Shaping an antibody against a Bacillaceae DUF3237 protein

One isoleucine stood out on our target, a DUF3237 family protein from Bacillaceae. It sat on a strand and offered the starting antibody Fv both a backbone to pair with and a greasy side chain to lean on. Every structure and binding effect here came from prediction, and none was measured.

The target, possibly one domain of the full protein: MKEPSLKKVMSLQIEVDEPIVAGQTGLGKRQLIPIRGGTVSGAVKGRVLPGGADAQIIRPNGRVDLSARYALETEEHEGVIVENNG

The starting Fv: VH: QVQLVQSGAEVKKPGASVKVSCKASGYTFTAYSINWVRQAPGQGLEWMGWIIPNSGRTNYAQKVQGRVTMTADTSTSTAYMDLRSLRSDDTAVYYCARAPLYVIFNLDPNPEVWGQGTTVTVSS VL: DIVMTQTPLSLSVTPGQPASISCKSSQSVPQLLGRNQLYWYLQKPGQPPQLLIYEASNRASGVPDRFSGSGSGTDFTLKISRVEAEDVGIYYCMQRSVRLHTFGQGTKVEIK

Folding the sequences together gives this model.
Amino acid sequence: MKEPSLKKVMSLQIEVDEPIVAGQTGLGKRQLIPIRGGTVSGAVKGRVLPGGADAQIIRPNGRVDLSARYALETEEHEGVIVENNG
Amino acid sequence: QVQLVQSGAEVKKPGASVKVSCKASGYTFTAYSINWVRQAPGQGLEWMGWIIPNSGRTNYAQKVQGRVTMTADTSTSTAYMDLRSLRSDDTAVYYCARAPLYVIFNLDPNPEVWGQGTTVTVSS
Amino acid sequence: DIVMTQTPLSLSVTPGQPASISCKSSQSVPQLLGRNQLYWYLQKPGQPPQLLIYEASNRASGVPDRFSGSGSGTDFTLKISRVEAEDVGIYYCMQRSVRLHTFGQGTKVEIK
Repeated sequence: MKEPSLKKVMSLQIEVDEPIVAGQTGLGKRQLIPIRGGTVSGAVKGRVLPGGADAQIIRPNGRVDLSARYALETEEHEGVIVENNG
Repeated sequence: QVQLVQSGAEVKKPGASVKVSCKASGYTFTAYSINWVRQAPGQGLEWMGWIIPNSGRTNYAQKVQGRVTMTADTSTSTAYMDLRSLRSDDTAVYYCARAPLYVIFNLDPNPEVWGQGTTVTVSS
Repeated sequence: DIVMTQTPLSLSVTPGQPASISCKSSQSVPQLLGRNQLYWYLQKPGQPPQLLIYEASNRASGVPDRFSGSGSGTDFTLKISRVEAEDVGIYYCMQRSVRLHTFGQGTKVEIK
């Protein structure tokens, strides 16, 4: 699923929790931001499922590489996997 | 129209408690967080904590941890902030504010809305 | 804890001239799902605060395009390209993390 297409039809309100620091390396600081739930609204309605996360590497130069993965459930009980990379 | 209406002004003595209400209307109450922010006379803004009405989860500022309880009644779309063991330096205007959770796509033209404020005066 | 430091604390501006407010944090402001958790507010005299800029650079609904936000990491700036009489008040930056929201001490903007 492409992020621009999702942007046109829905809004995601995502509840997160405190980052979990997984380690500090020469390549950067690794942390995981848990996703606890949330709501989907707009033309598509539903909820954000718990259990996903935003996995981040904070580079020594301050750049943040992220890979977030989480699931949505629509009111029609359809499952959707969302991936955000940056 | 999104609106947050707070309870009226309160005068309290040190050691007492105060409970400020925040009645929300015009939006889905459980889709947003409620934050509480106070402002002492002539001072800046101080965040006190938030509640997520959908889950009941809260987080409180360290300065008020142990003295504050934030609750939400989803059946009446009303949030409450209960501050106990009041001191004179708790004298402030207390605001509630509706704020979004972390938003990927936002269709809401007014993502953050503030109540009118509630003046709490603590005098010895 | 994160300390948010605004400069200047007071600013007197000739109408129609630009204004710039700096907000520096003691630690990098969090990014959540790629979004800088840095916010700007205006509190006009006798009113509650109102949101101007969310996520460092996005104008809230109804905010004129003469307001712009920029920055990342620890350094953030609010600019007003041409100050108008209605822009008078106290401007606050605020960082938002899960455990802690922190406001700057405020910048009072006045018209000369």

Numbering ran sequentially along each chain, without an antibody numbering scheme. H: and L: mark the heavy and light chains, and residues without a prefix belong to the target.

That isoleucine was Ile14. CDR-H3 lay along its strand, making backbone hydrogen bonds with Leu12 and Ile14. CDR-H2 and CDR-L3 brought arginines to the acidic Glu15, Asp17 and Glu18, while CDR-L1 reached Ile33, Asp54 and Gln56. A script chose the replacements, making each on the best design so far, which we called the working design.

Design 1. We began in CDR-H3 with H:F105L. The phenylalanine had rested on Leu6 and Leu12 and made backbone hydrogen bonds to Ser11 and Leu12. Versus the working design, the variant was predicted to bind about equally well. Leucine touched Met10 and Leu12, but those hydrogen bonds disappeared, as did the one from H:Val103's neighbour H:Ile104 to Leu12. The new hydrophobic contact may have offset the losses. We kept phenylalanine.

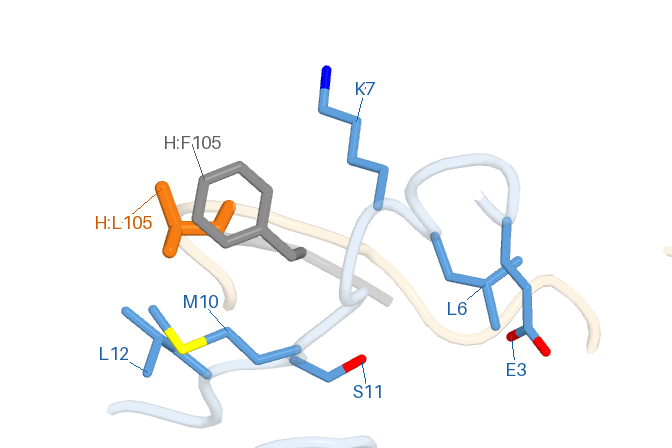
H:F105L near Leu6, Met10, Ser11 and Leu12, with the old side chain in gray, the new one in orange and target residues in blue. In every panel, a dashed line is a polar contact in that particular model; the description keeps to bonds found in a majority of the models.

Design 2. H:I52M changed a CDR-H2 isoleucine that lay against Glu15. Honestly, the mutant looked like a wash in the calculations. Methionine only grazed the glutamate, which suggested that close hydrophobic contact with this charged residue was worth little. Isoleucine stayed.

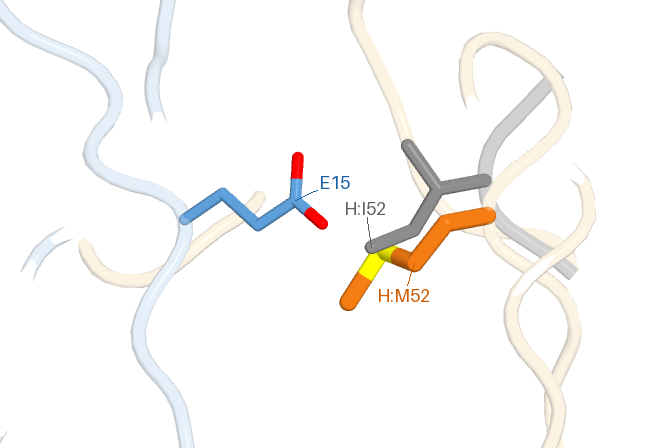
H:I52M beside Glu15.

Design 3. H:Y102I and H:V103P came together in CDR-H3. The tyrosine had paired its backbone with Ile14 and covered Ile14 and Val16, while the valine touched Gln13. Here was the takeaway: predicted binding deteriorated sharply. No reliable arrangement of the complex emerged. Proline lacks an amide hydrogen and restricts the backbone, so it may have disturbed the pairing with the target strand, but we could not separate its effect from the isoleucine's. Neither was kept.

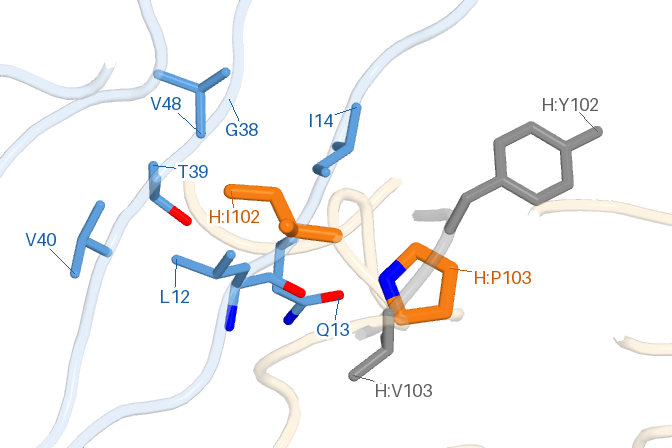
H:Y102I and H:V103P laid onto the earlier design's pose, near Leu12, Gln13 and Ile14.

Design 4. H:Y102W enlarged that same tyrosine, the one over Ile14 and Val16. With tryptophan in place, modelled binding stayed about level. The backbone bond to Ile14 survived, and the bigger ring also reached Ile35 and Asp54. Since the extra contact brought no clear gain, the backbone probably mattered more here than side-chain size. The working design stood.

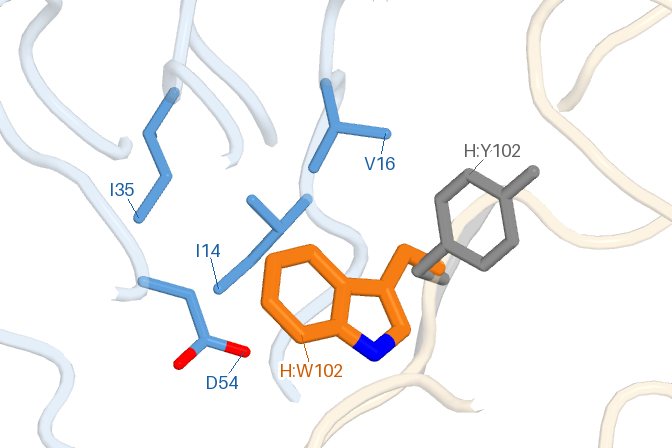
H:Y102W with Ile14, Val16, Ile35 and Asp54.

Design 5. L:P30Q replaced a CDR-L1 proline that had no consistent contact with the target. Our calculations indicated that it favored complex formation. The glutamine merely brushed Gly62 and Val64, but two positions along, L:Leu32 now settled against Ile14, Val16 and Asp54. Removing the rigid proline plausibly let the loop bring that leucine onto the hydrophobic surface. This became the working design.

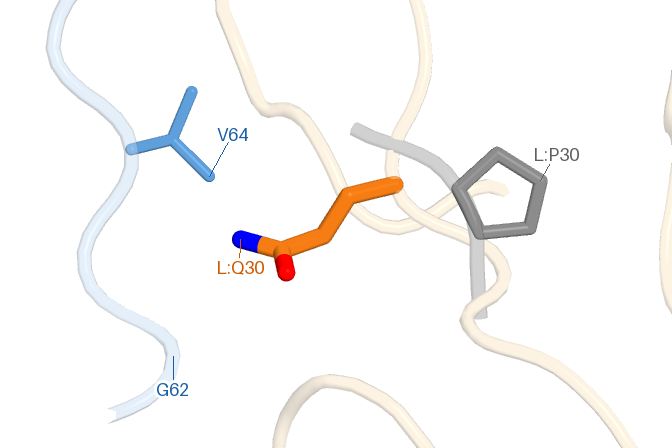
L:P30Q near Gly62 and Val64.

Design 6. Next came H:I52R with H:P100A. The CDR-H2 isoleucine had leaned on Glu15, and the CDR-H3 proline had just skimmed Gln13. When both were introduced, what we got was no real shift in predicted binding. Alanine still skimmed Gln13, and the arginine formed a salt bridge with Glu15. However, H:Ser55 lost its hydrogen bond to Glu15, and H:Arg57 lost its bond to the Val16 backbone and moved close to the like-charged Arg36. Gains and losses may have cancelled, and we left both behind.

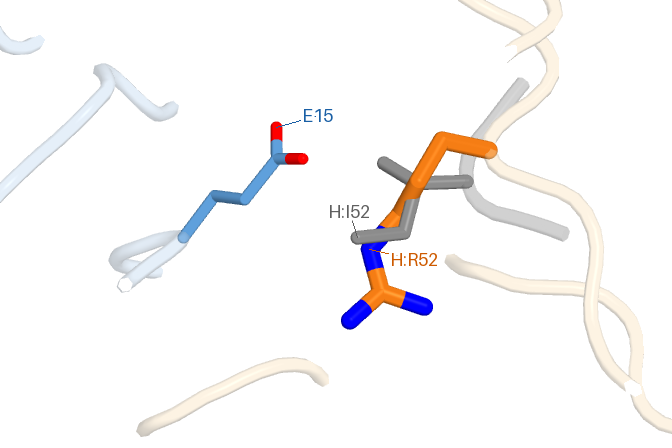
H:I52R beside Glu15.

Design 7. H:T30A trimmed a CDR-H1 threonine that made only glancing contact with Thr39. Compared with the working design, it was expected to bind about as well. Alanine had no lasting contact, although neighbouring H:Ala31 gained a backbone hydrogen bond to Gln13. The position seemed peripheral, and threonine remained.

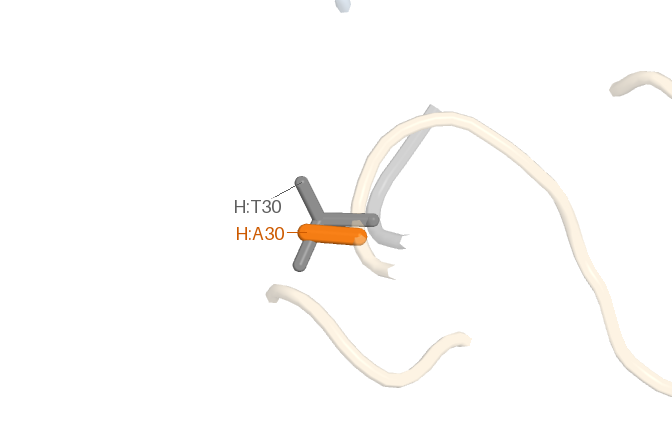
H:T30A, with no target residue close enough to be drawn.

Design 8. One residue along, H:A31H replaced an alanine that lightly touched Gln13 and Thr39. Frankly, this mutant looked like a draw in the model. Histidine sat more firmly against Thr39, but added contact at this polar rim apparently counted for little. We stayed with alanine.

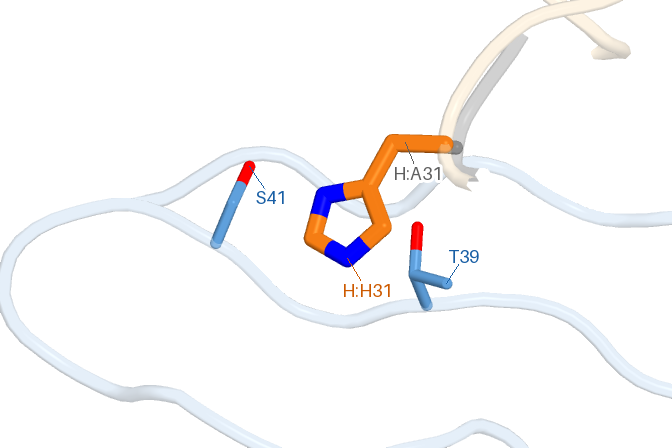
H:A31H near Thr39 and Ser41.

Design 9. H:Y102D and L:L32F changed two residues that shared a surface. The CDR-H3 tyrosine covered Ile14 and Val16, and the CDR-L1 leucine by now touched both of those, plus Ile35 and Asp54. The message from the prediction was that binding improved. Aspartate kept the backbone bond to Ile14 and the contact with Val16, but no longer lay against Ile14. Phenylalanine retained all the leucine's partners. Perhaps the smaller heavy-chain residue left room for the light-chain ring to cover the patch, though neither replacement was tested alone. Both entered the working design.

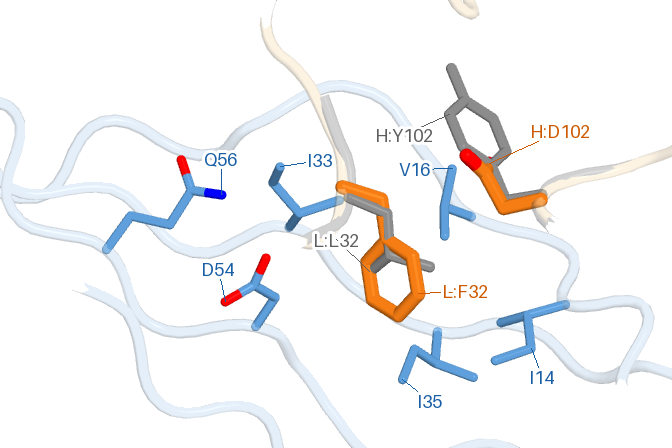
L:L32F and H:Y102D among Ile14, Val16, Ile35 and Asp54.

Design 10. H:R57H was paired with L:F32W. The CDR-H2 arginine had formed salt bridges with Glu15 and Asp17, and the phenylalanine had covered Ile14, Val16, Ile35 and Asp54. With these two in place, computed binding fell steeply. The model could not place the antibody with confidence. Histidine is shorter than arginine and mostly uncharged, and tryptophan may have been too bulky for the patch, so either could have been responsible. Both were dropped.

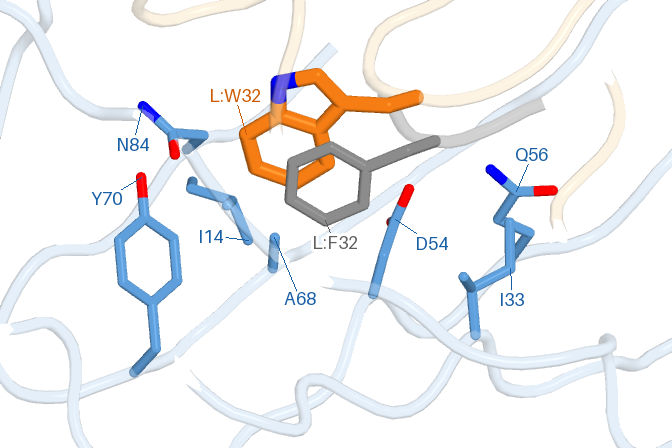
L:F32W laid onto the earlier design's pose, near Ile14, Ile33, Asp54 and Tyr70.

Design 11. L:L33H altered the next CDR-L1 residue, a leucine that rested on Asn84 and bonded through its backbone to Asp54. The calculations indicated that it strongly disfavored complex formation. No trustworthy pose remained to inspect, but this time a single replacement was responsible. A flat, polar ring may have fitted poorly where leucine had sat, unsettling the loop. Leucine was retained.

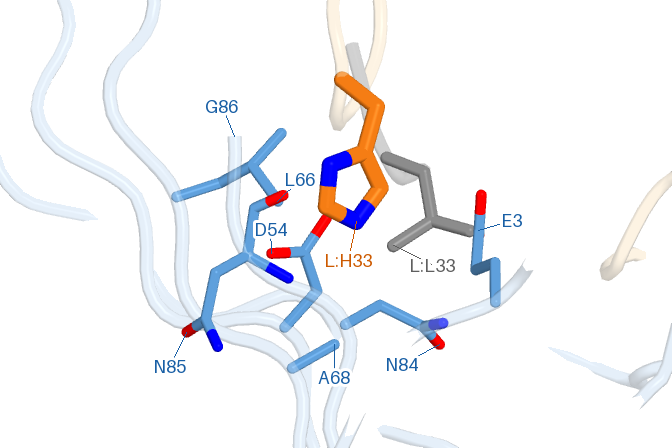
L:L33H laid onto the earlier design's pose, near Asp54, Leu66, Ala68 and Asn84.

Design 12. H:L107N and L:F32N put asparagines in place of a CDR-H3 leucine touching Ser11 and the phenylalanine over Ile14, Val16 and Ile35. What we got on introducing them was a large decline in predicted binding. The complex had no dependable geometry. A small amide would cover those greasy side chains poorly, although the heavy-chain replacement may also have contributed. We took neither forward.

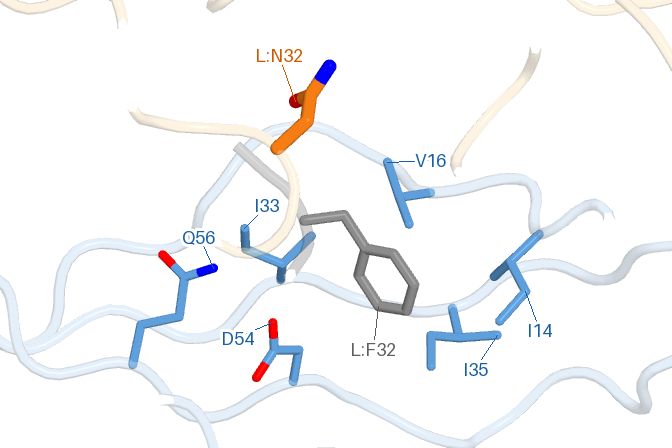
L:F32N with Ile14, Val16, Ile35 and Asp54.

Design 13. H:I104V shortened a CDR-H3 isoleucine that paired its backbone with Leu12 and nestled against Leu12 and Ile14. Versus the working design, it was predicted to bind better. Valine preserved all of those interactions. H:Phe105 gained contact with Leu12, while H:Leu107 left Ser11. Losing a methyl group may have let the loop seat more comfortably while keeping a branched side chain suited to a strand. Valine joined the working design.

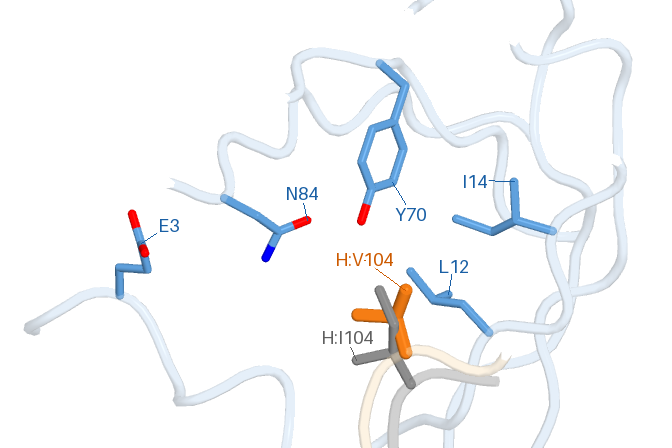
H:I104V near Leu12, Ile14, Tyr70 and Asn84.

Design 14. L:Q31V replaced a CDR-L1 glutamine whose backbone bonded to Gln56. Honestly, the modelled mutant looked like a big step backward. Valine kept that bond and touched Ile33, and L:Arg99 gained a salt bridge to Asp17 and a backbone bond to Glu18. Yet H:Ser55 and H:Arg57 lost their hydrogen bonds to Glu15 and Val16, and H:Arg57 approached Arg36. Similar shifts had accompanied a neutral result in design 6, so the contacts did not explain a drop this large. Glutamine stayed.

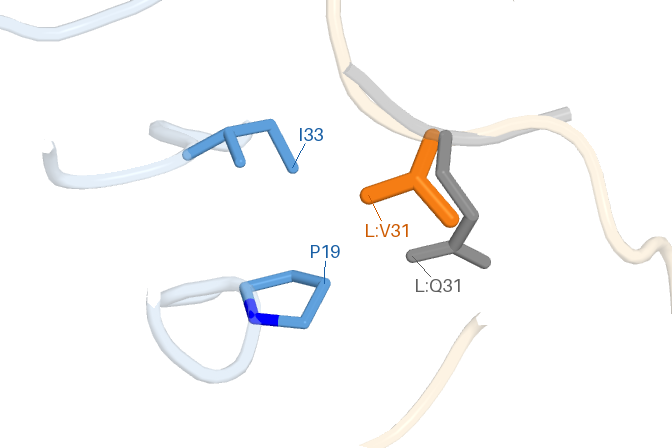
L:Q31V near Pro19 and Ile33.

Design 15. H:A31R and H:Y32T changed adjacent CDR-H1 residues. The alanine now touched Thr39 and made a backbone bond to Gln13, and the tyrosine lay against Gln13. The takeaway was that expected binding deteriorated badly. Arginine reached Ser41 with a hydrogen bond, but threonine hardly met Gln13, and the backbone bonds to Gln13 from position H:31 and H:Leu101 vanished. CDR-H2 shifted as in design 14, and L:Arg99 again bridged to Asp17. Losing the hold on Gln13 was a plausible cause, though we could not assign it to either replacement. Both were discarded.

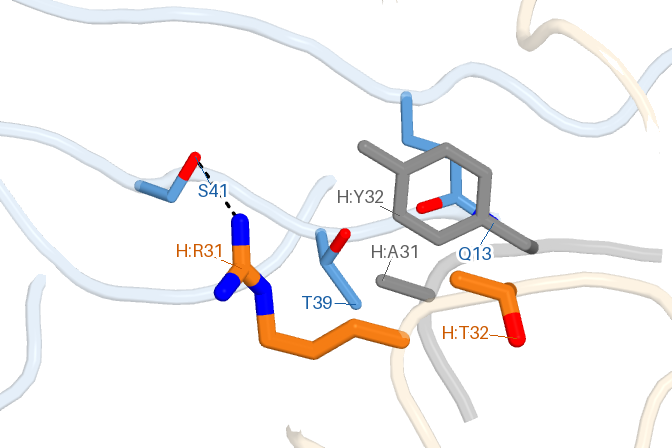
H:A31R and H:Y32T with Gln13, Thr39 and Ser41.

Design 16. H:F105G and L:F32I replaced two phenylalanines. The heavy-chain one lay on Leu6, Lys7 and Leu12 and bonded through its backbone to Ser11, while the light-chain one covered Ile14, Val16, Ile35 and Asp54. With both replacements in place, predicted binding plunged. No convincing pose was found. Leucine had been tolerated at each position, so an aromatic ring was probably not essential. Glycine's missing side chain and added flexibility, or isoleucine's different shape, could have done the damage. Neither was kept.

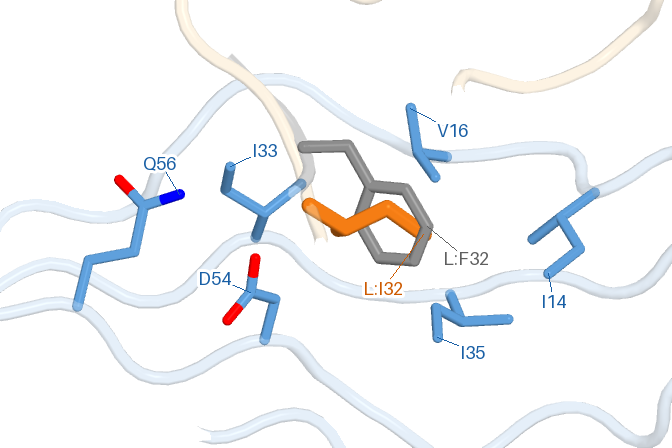
L:F32I with Ile14, Val16, Ile35 and Asp54.

The best overall was design 13, carrying L:P30Q, L:L32F, H:Y102D and H:I104V. It was predicted to bind far better than the starting Fv, with a confidently modelled interface.

Its sequence: VH: QVQLVQSGAEVKKPGASVKVSCKASGYTFTAYSINWVRQAPGQGLEWMGWIIPNSGRTNYAQKVQGRVTMTADTSTSTAYMDLRSLRSDDTAVYYCARAPLDVVFNLDPNPEVWGQGTTVTVSS VL: DIVMTQTPLSLSVTPGQPASISCKSSQSVQQFLGRNQLYWYLQKPGQPPQLLIYEASNRASGVPDRFSGSGSGTDFTLKISRVEAEDVGIYYCMQRSVRLHTFGQGTKVEIK

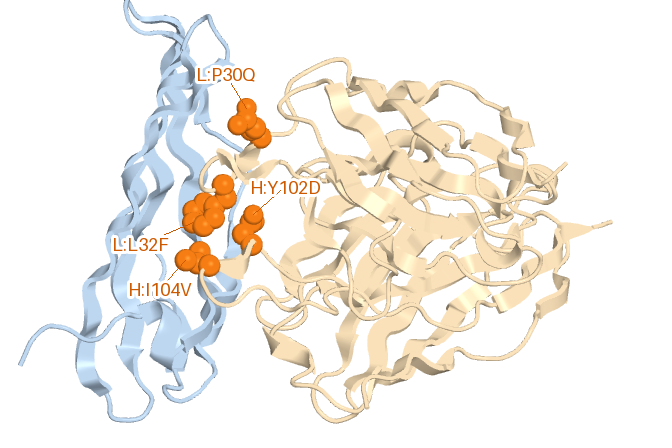
The whole final complex, with the target in pale blue, the antibody in pale orange and side chains that differ from the start as orange spheres.

So what did this target want? The predictions favored a CDR-H3 that paired its backbone with Leu12 and Ile14 through H:104 and H:102, with compact valine at H:104 and a sizeable hydrophobic residue at H:105. They favored hydrophobic cover for Ile14, Val16 and Ile35 from L:32, best as phenylalanine alongside aspartate at H:102. Around it, they preferred glutamine to proline at L:30, glutamine to valine at L:31, and leucine to histidine at L:33. The best model also kept H:Tyr32 and H:Leu101 on Gln13, H:Arg57 at Glu15 and Asp17, and L:Arg99 at Glu18.

Replacements at H:30 and H:52, and histidine at H:31, made little predicted difference. The predictions argued against combinations that put proline or glycine into the strand-pairing stretch of CDR-H3, gave up H:Arg57 or H:Tyr32, or put tryptophan, asparagine or isoleucine at L:32, although none of those replacements was tested alone.